Designing a minibinder against a Ralstonia integrase

Target, integrase from Ralstonia: MNPMDELKKLMPAVELPQGDAVDLMQVAMLLADYDYARAMTLVAAMRSALMAGDLHSIDDIRFISVNVDGVQWKKPREVIEGVRIDRAELARWLASRDVNLPSTSPALRWVNRR

Starting binder: QGDFYRLTKKQAKEVVAFKERHNLPATIKVVDKEGDYVTLLIEPKGSKEIRKKLRKIFFILVMILKFRR

The predicted pose of the binder on its target:
Amino acid sequence: MNPMDELKKLMPAVELPQGDAVDLMQVAMLLADYDYARAMTLVAAMRSALMAGDLHSIDDIRFISVNVDGVQWKKPREVIEGVRIDRAELARWLASRDVNLPSTSPALRWVNRR
Amino acid sequence: QGDFYRLTKKQAKEVVAFKERHNLPATIKVVDKEGDYVTLLIEPKGSKEIRKKLRKIFFILVMILKFRR
Repeated sequence: MNPMDELKKLMPAVELPQGDAVDLMQVAMLLADYDYARAMTLVAAMRSALMAGDLHSIDDIRFISVNVDGVQWKKPREVIEGVRIDRAELARWLASRDVNLPSTSPALRWVNRR
Repeated sequence: QGDFYRLTKKQAKEVVAFKERHNLPATIKVVDKEGDYVTLLIEPKGSKEIRKKLRKIFFILVMILKFRR
């Protein structure tokens, strides 16, 4: 089985978020219906919004240092770990964006619930 | 040239197993350890098109491993 066939088989096991907070990378992939290019566009937009203060995360977005072959790298936390965003905050931000998402998307329905 | 992922040790082992099972042309280095978590650096090898495809594969794999039931 080639790697993409294995991944497609595993994708249905991925859950919608259970609480009122969601990982940035998780929600981007779910909203993009696992379209990598669209997901990365959403990730970039959300990261830009976080840096600009237009979107707020529950987690601190401080830098994380790692050592690669004796060289220290300093990356924002959301680049390495992902950060969490409150559902209501994400819903407000998405409403302010010109994002073309299917209204029947389970992830979009989750974001806009109640 | 590469992507960083913070994963549990179990998840990281699954990423390595996936790379080995499919003989994917990529290097995986552990660049940080903290408790039950490690940070992997995944560097695809090959042409620009091959590297782009591999980045997509590992990104999807990591998302499945982190957010599956």

The structures and binding effects described here all come from computation, and none has been measured.

Q: Binder strand residue V31 packs against the target's V66, N67 and V68, while K66, on the second helix, grazes target E81. What do V31L and K66Y do?

A: The variant ranks lower than the starting design, which remains the reference. Y66 rests on target M25 and E81, but L31 only brushes valine's former partners and the binder shifts. Leucine may fit this spot poorly.

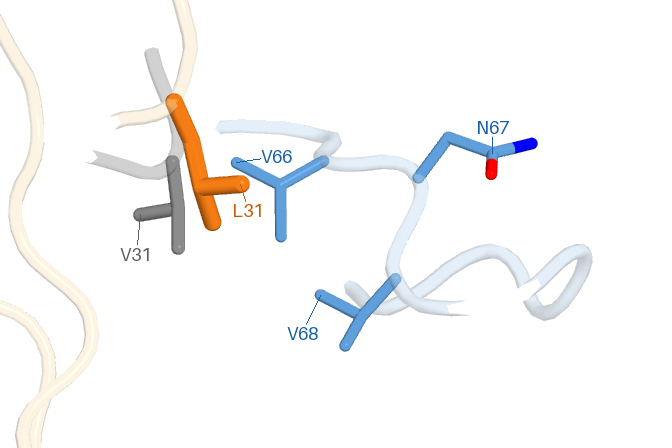
V31L beside target V66, N67 and V68, with the old side chain gray, the new one orange and the target's residues blue. Here and below, any dashes link polar atoms that lie close in one sampled model; only those that persist from model to model count as bonds in the text.

Q: Binder R6 makes a backbone hydrogen bond with target I80 and a salt bridge with E81. F18, on the first helix, covers target P3, E6 and L7, and D32 grazes target V66. How do R6Q, F18L and D32V fare?

A: They bring a large predicted loss. Q6 loses both polar links, L18 hardly reaches the target, and V32 only skims target I64 and S65. Lost bonds and thinner packing could both contribute.

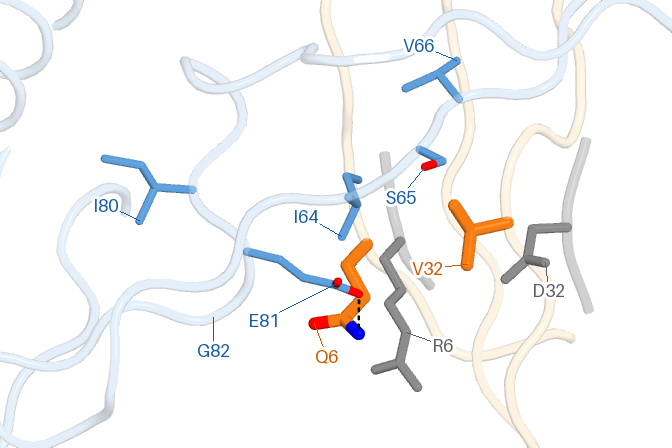
R6Q and D32V near target I64, S65, V66, I80 and E81.

Q: Binder R6 pairs with target E81, and K56, on the second helix, leans on target Y36. What about R6F with K56R?

A: This variant scores below the reference. R56 still meets Y36, while F6 touches E81 and makes a backbone hydrogen bond to it, without the salt bridge. Neither mutation can be blamed alone.

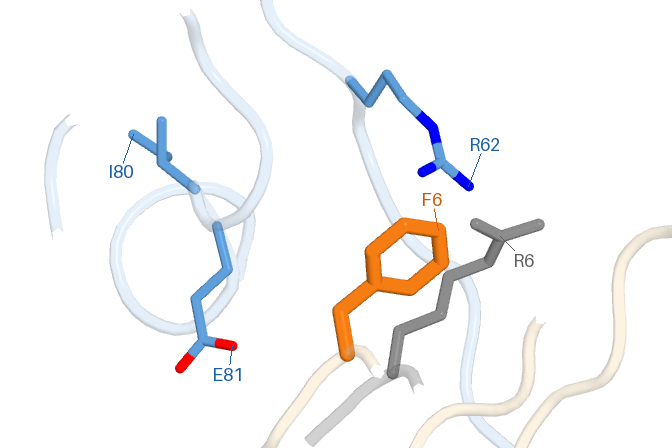
R6F near target R62, I80 and E81.

Q: Binder M63, on the second helix, lies against target M25 and M29. How does M63F compare?

A: It ranks higher and becomes the reference. F63 keeps both methionines and adds target M11, Q26 and Y34. The ring probably fills this largely hydrophobic site better, outweighing polar links lost elsewhere.

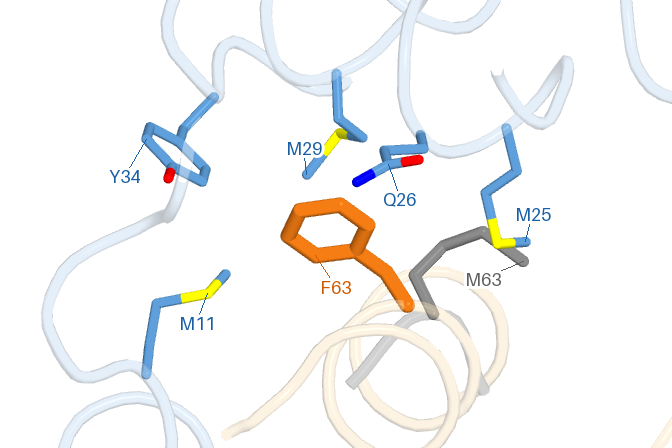
M63F among target M11, M25, Q26, M29 and Y34.

Q: Binder R55 only brushes target Y36. Does reversing its charge with R55E matter?

A: The ranking is about the same, so the reference stays. E55 merely grazes target M40, suggesting a position too peripheral for charge to count.

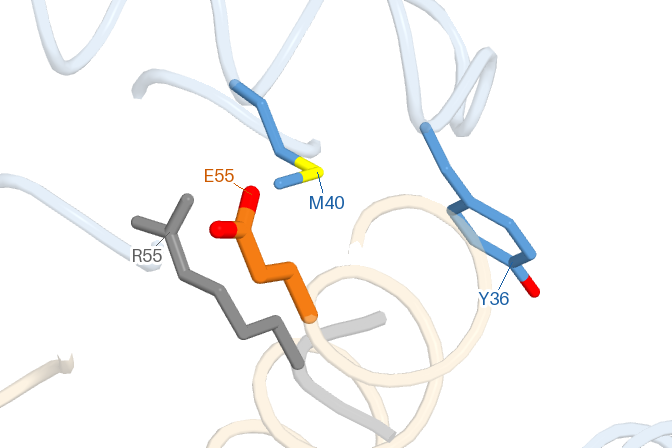
R55E near target Y36 and M40.

Q: Binder F18 covers target P3, E6 and L7, R21 forms a salt bridge with E6, and loop residue L24 skims P3. What follows from F18Y, R21S and L24I?

A: The result is a poorer predicted binder. Y18 hydrogen-bonds to the backbone of P3 and still meets L7, but S21 and I24 make no lasting contact. The new bond may not repay the lost hold on E6.

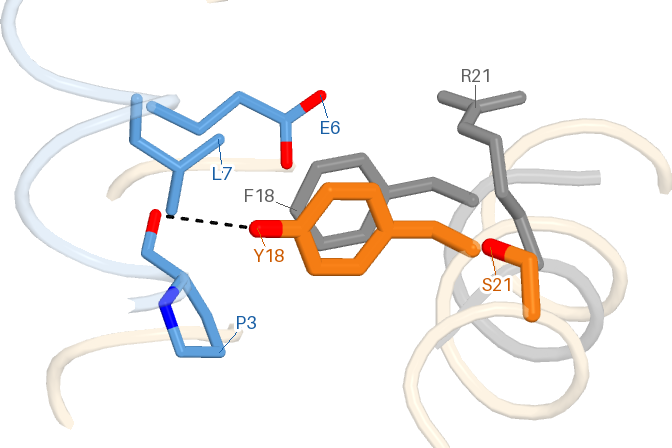
F18Y and R21S beside target P3, E6 and L7.

Q: Binder R21 pairs with target E6, while E34 and K45 have no regular partner. What happens with R21K, E34T and K45P?

A: The variant scores level with the reference and is not kept. K21 preserves the salt bridge, and T34 and P45 stay clear of the target. Either positive side chain seems to serve at 21.

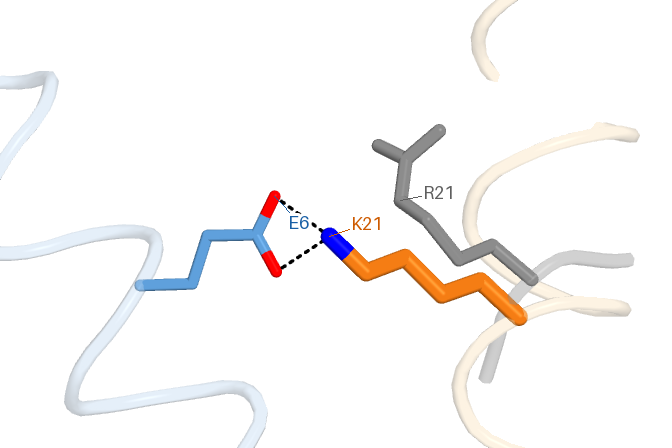
R21K beside target E6.

Q: Binder strand residue K29 now has no stable contact, and K56 rests on target Y36. What do K29R and K56M bring?

A: They bring a predicted gain, and both are carried forward. R29 forms a salt bridge with target D69, while M56 spreads over target Y36, A37 and M40. A charge pair and a nonpolar chain on a nonpolar patch could each help.

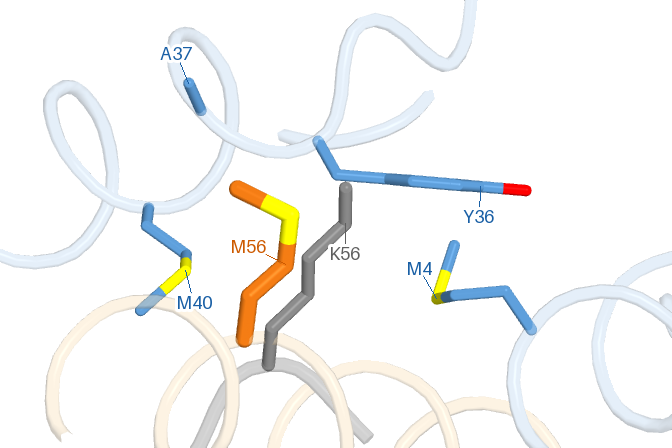
K56M among target M4, Y36, A37 and M40.

Q: Binder F4, on the first strand, touches target V66. F63 sits among target M11, V14, M25, M29 and Y34, and F67 meets V14, D23 and Q26. How do F4M, F63L and F67M fare?

A: The variant ranks far lower. Binder M4 adds target R77, but L63 loses M11, V14 and Y34, and M67 touches only P12 and Q26. The smaller helix side chains probably leave the hydrophobic surface underfilled.

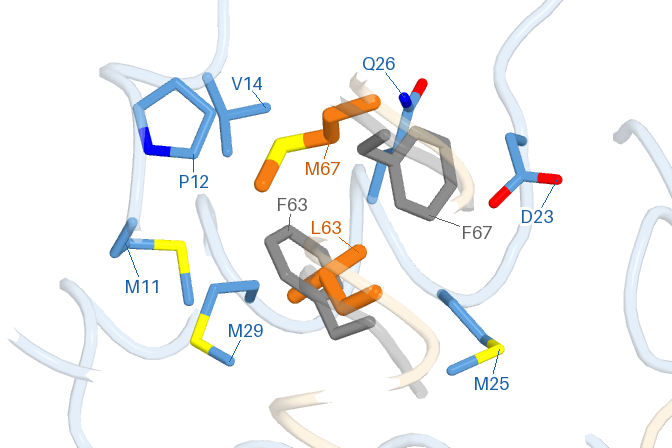
F63L and F67M near target M11, V14, M25, Q26 and M29.

Q: Binder F4 lies against target V66. What does F4V do alone?

A: There is no clear predicted change, and the reference stands. V4 settles on target R77 and V79 instead. A ring seems dispensable here, which points to 63 and 67 in the previous loss.

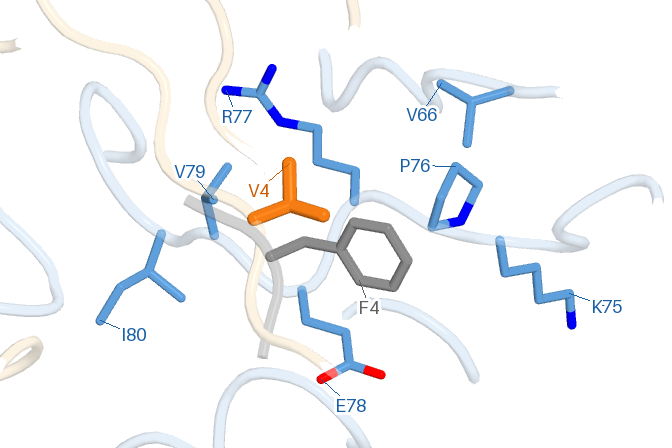
F4V near target V66, R77 and V79.

Q: Binder V31 also touches target V66. What about V31T?

A: It scores below the reference. T31 keeps the contact, so the contacts alone do not explain the result. Threonine resembles valine in shape, and its hydroxyl may be costly against a nonpolar neighbor.

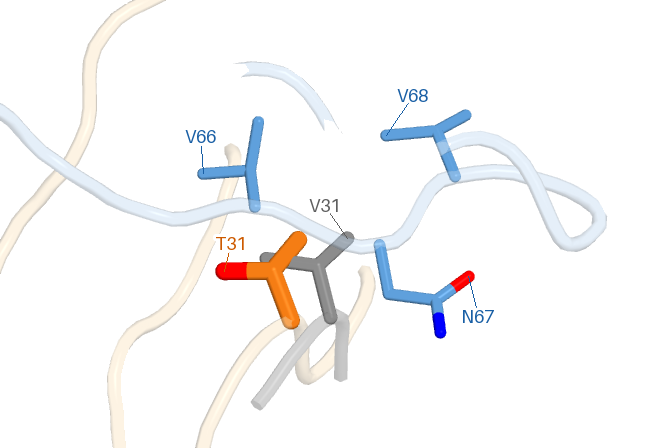
V31T beside target V66, N67 and V68.

Q: Binder R29 pairs with target D69, strand residue T39 grazes target I64, and M56 covers target Y36, A37 and M40. What comes of R29K, T39I and M56F?

A: A predicted loss follows. K29 keeps the salt bridge and I39 packs against I64, but F56 only brushes M40. A rigid ring may be unable to follow the surface as methionine does.

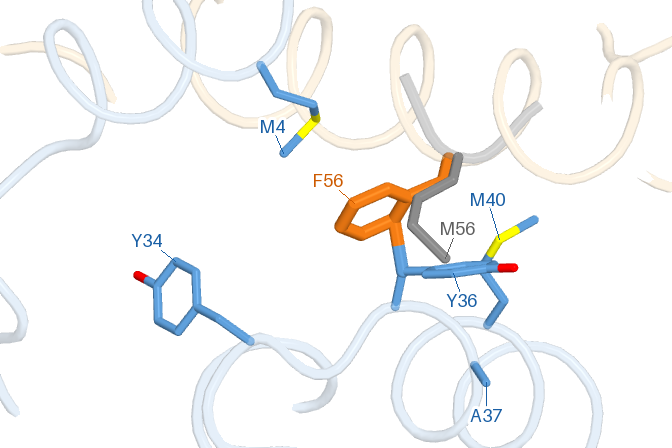
M56F near target Y36, A37 and M40.

Q: Binder I60, on the second helix, contacts target M4, L7 and Y36, while I50 and R69 have no steady partners. How do I50M, I60L and R69D compare?

A: This is a better predicted binder, and it becomes the reference. L60 trades L7 for target M11, while binder M50 and D69 stay out of contact. Leucine may suit both helix and pocket better, though the other mutations could act indirectly.

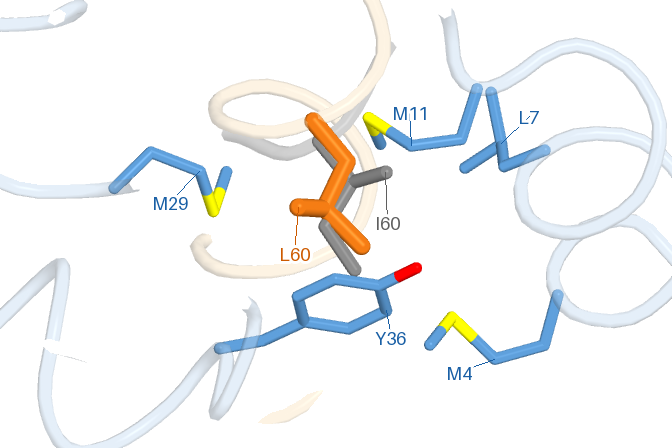
I60L among target M4, L7, M11 and Y36.

Q: Binder F59, on the same helix, presses on target M25, M40 and V43. What does F59L do?

A: It ranks far below the reference. L59 keeps M25 and M40 but exchanges V43 for Y36, and the binder shifts. The larger ring probably helps seat the helix.

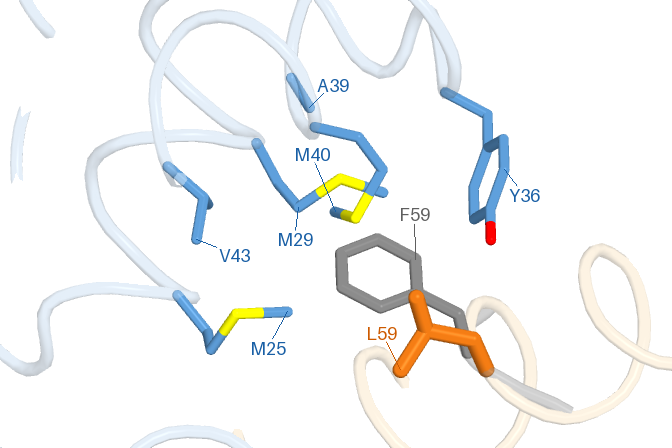
F59L among target M25, Y36, M40 and V43.

Q: Binder R6 now lies against target V79 and the like-charged R62. F18 covers target P3, E6 and L7, and K66 touches target E81. What about R6F, F18D and K66H?

A: The predicted loss is large. No reliable bound arrangement emerges, so there are no new contacts to read. One plausible cause is aspartate replacing a ring beside nonpolar residues and the acidic E6.

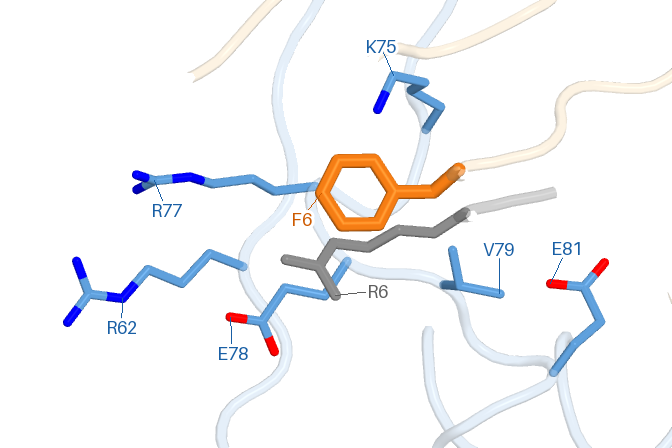
R6F near target R62, V79 and E81.

Q: Binder F67, at the end of the second helix, meets target V14, D23 and Q26. How does F67Y fare?

A: It ranks lower. Y67 gains target P12 and a hydrogen bond to the E15 backbone, but leaves D23. Accommodating the hydroxyl may displace the ring at a cost the bond cannot cover.

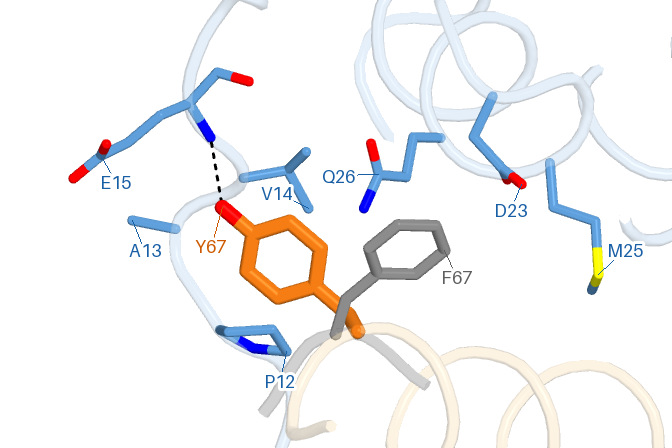
F67Y near target P12, V14, E15, D23 and Q26.

Q: Binder R29 and E34 form salt bridges with target D69 and R62, respectively, and binder I64 nestles against target L7, L10 and M11. What follows from R29K, E34Y and I64Q?

A: The variant is a much poorer predicted binder. Both bridges go, with K29 grazing D69 and Y34 resting on R62. Q64 meets L10 and P12 but loses L7 and M11. A polar amide probably suits this greasy patch badly, though the lost bridges may share the blame.

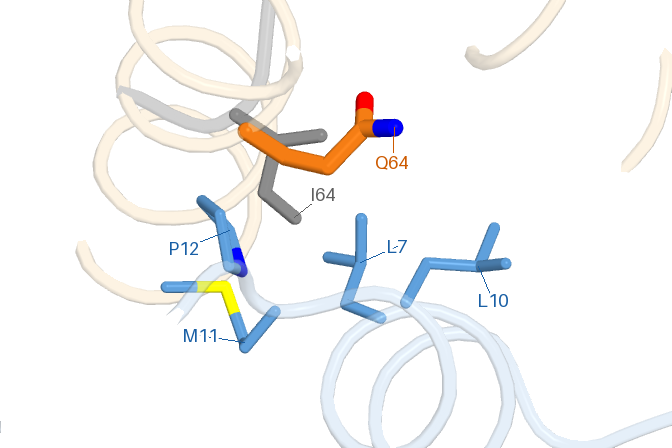
I64Q near target L7, L10, M11 and P12.

Q: Binder R6 touches target R62 and V79. What does R6M do alone?

A: It ranks alongside the reference, which is retained. M6 makes no lasting contact, so relief from charge repulsion may offset the lost packing.

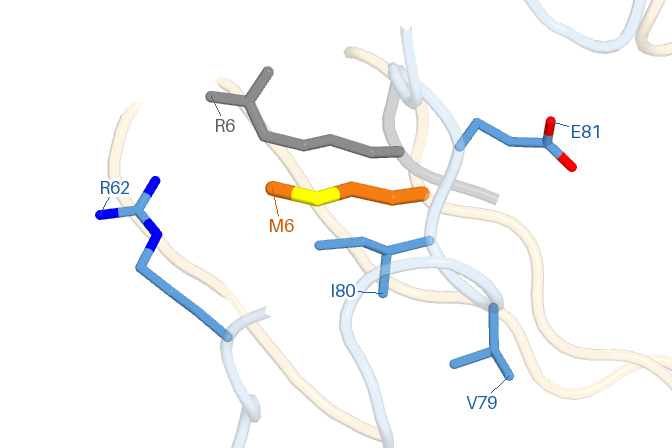
R6M near target R62, V79 and E81.

Q: Binder V31 now only skims target I64, S65 and V66. What about V31H?

A: It scores far below the reference. H31 packs against I64, while binder R6, T39 and M56 each lose contact with a partner. A bulkier, polar ring may disturb how the sheet sits on the target.

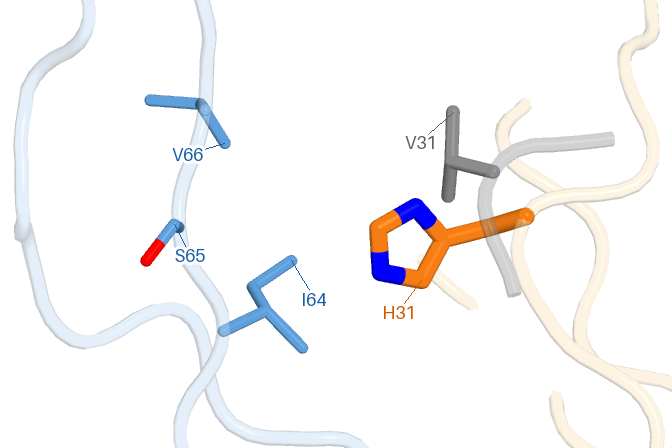
V31H beside target I64, S65 and V66.

The best design carries K29R, I50M, K56M, I60L, M63F and R69D. It ranks far higher than the start, and its interface is predicted with confidence.

Final binder: QGDFYRLTKKQAKEVVAFKERHNLPATIRVVDKEGDYVTLLIEPKGSKEMRKKLRMIFFLLVFILKFRD

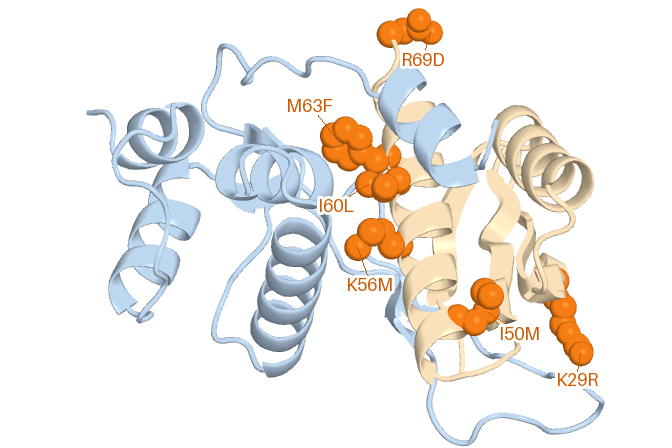
The final complex, with the target pale blue, the binder pale orange and side chains that differ from the start as orange spheres.

The predictions favor a hydrophobic second helix on the binder, laid across the target's L7, M11, M25, M29, Y36 and M40. Phenylalanine is preferred at binder positions 59, 63 and 67, with the clearest evidence coming from single mutations. Flexible M56 and aliphatic I57, L60, L61 and I64 complete this face, although their separate contributions are not isolated.

Around that core, the predictions favor binder F18 over target P3 and L7, a positive residue at 21 for target E6, and a small nonpolar valine at 31. Binder R29 pairs with target D69, and acidic D32 and E34 with target R62. Binder positions 4, 6 and 55 tolerate some change. The mutations to avoid are those that shrink the central rings, add a hydroxyl at 67, put polar groups on the nonpolar patches, or add bulk or polarity at 31.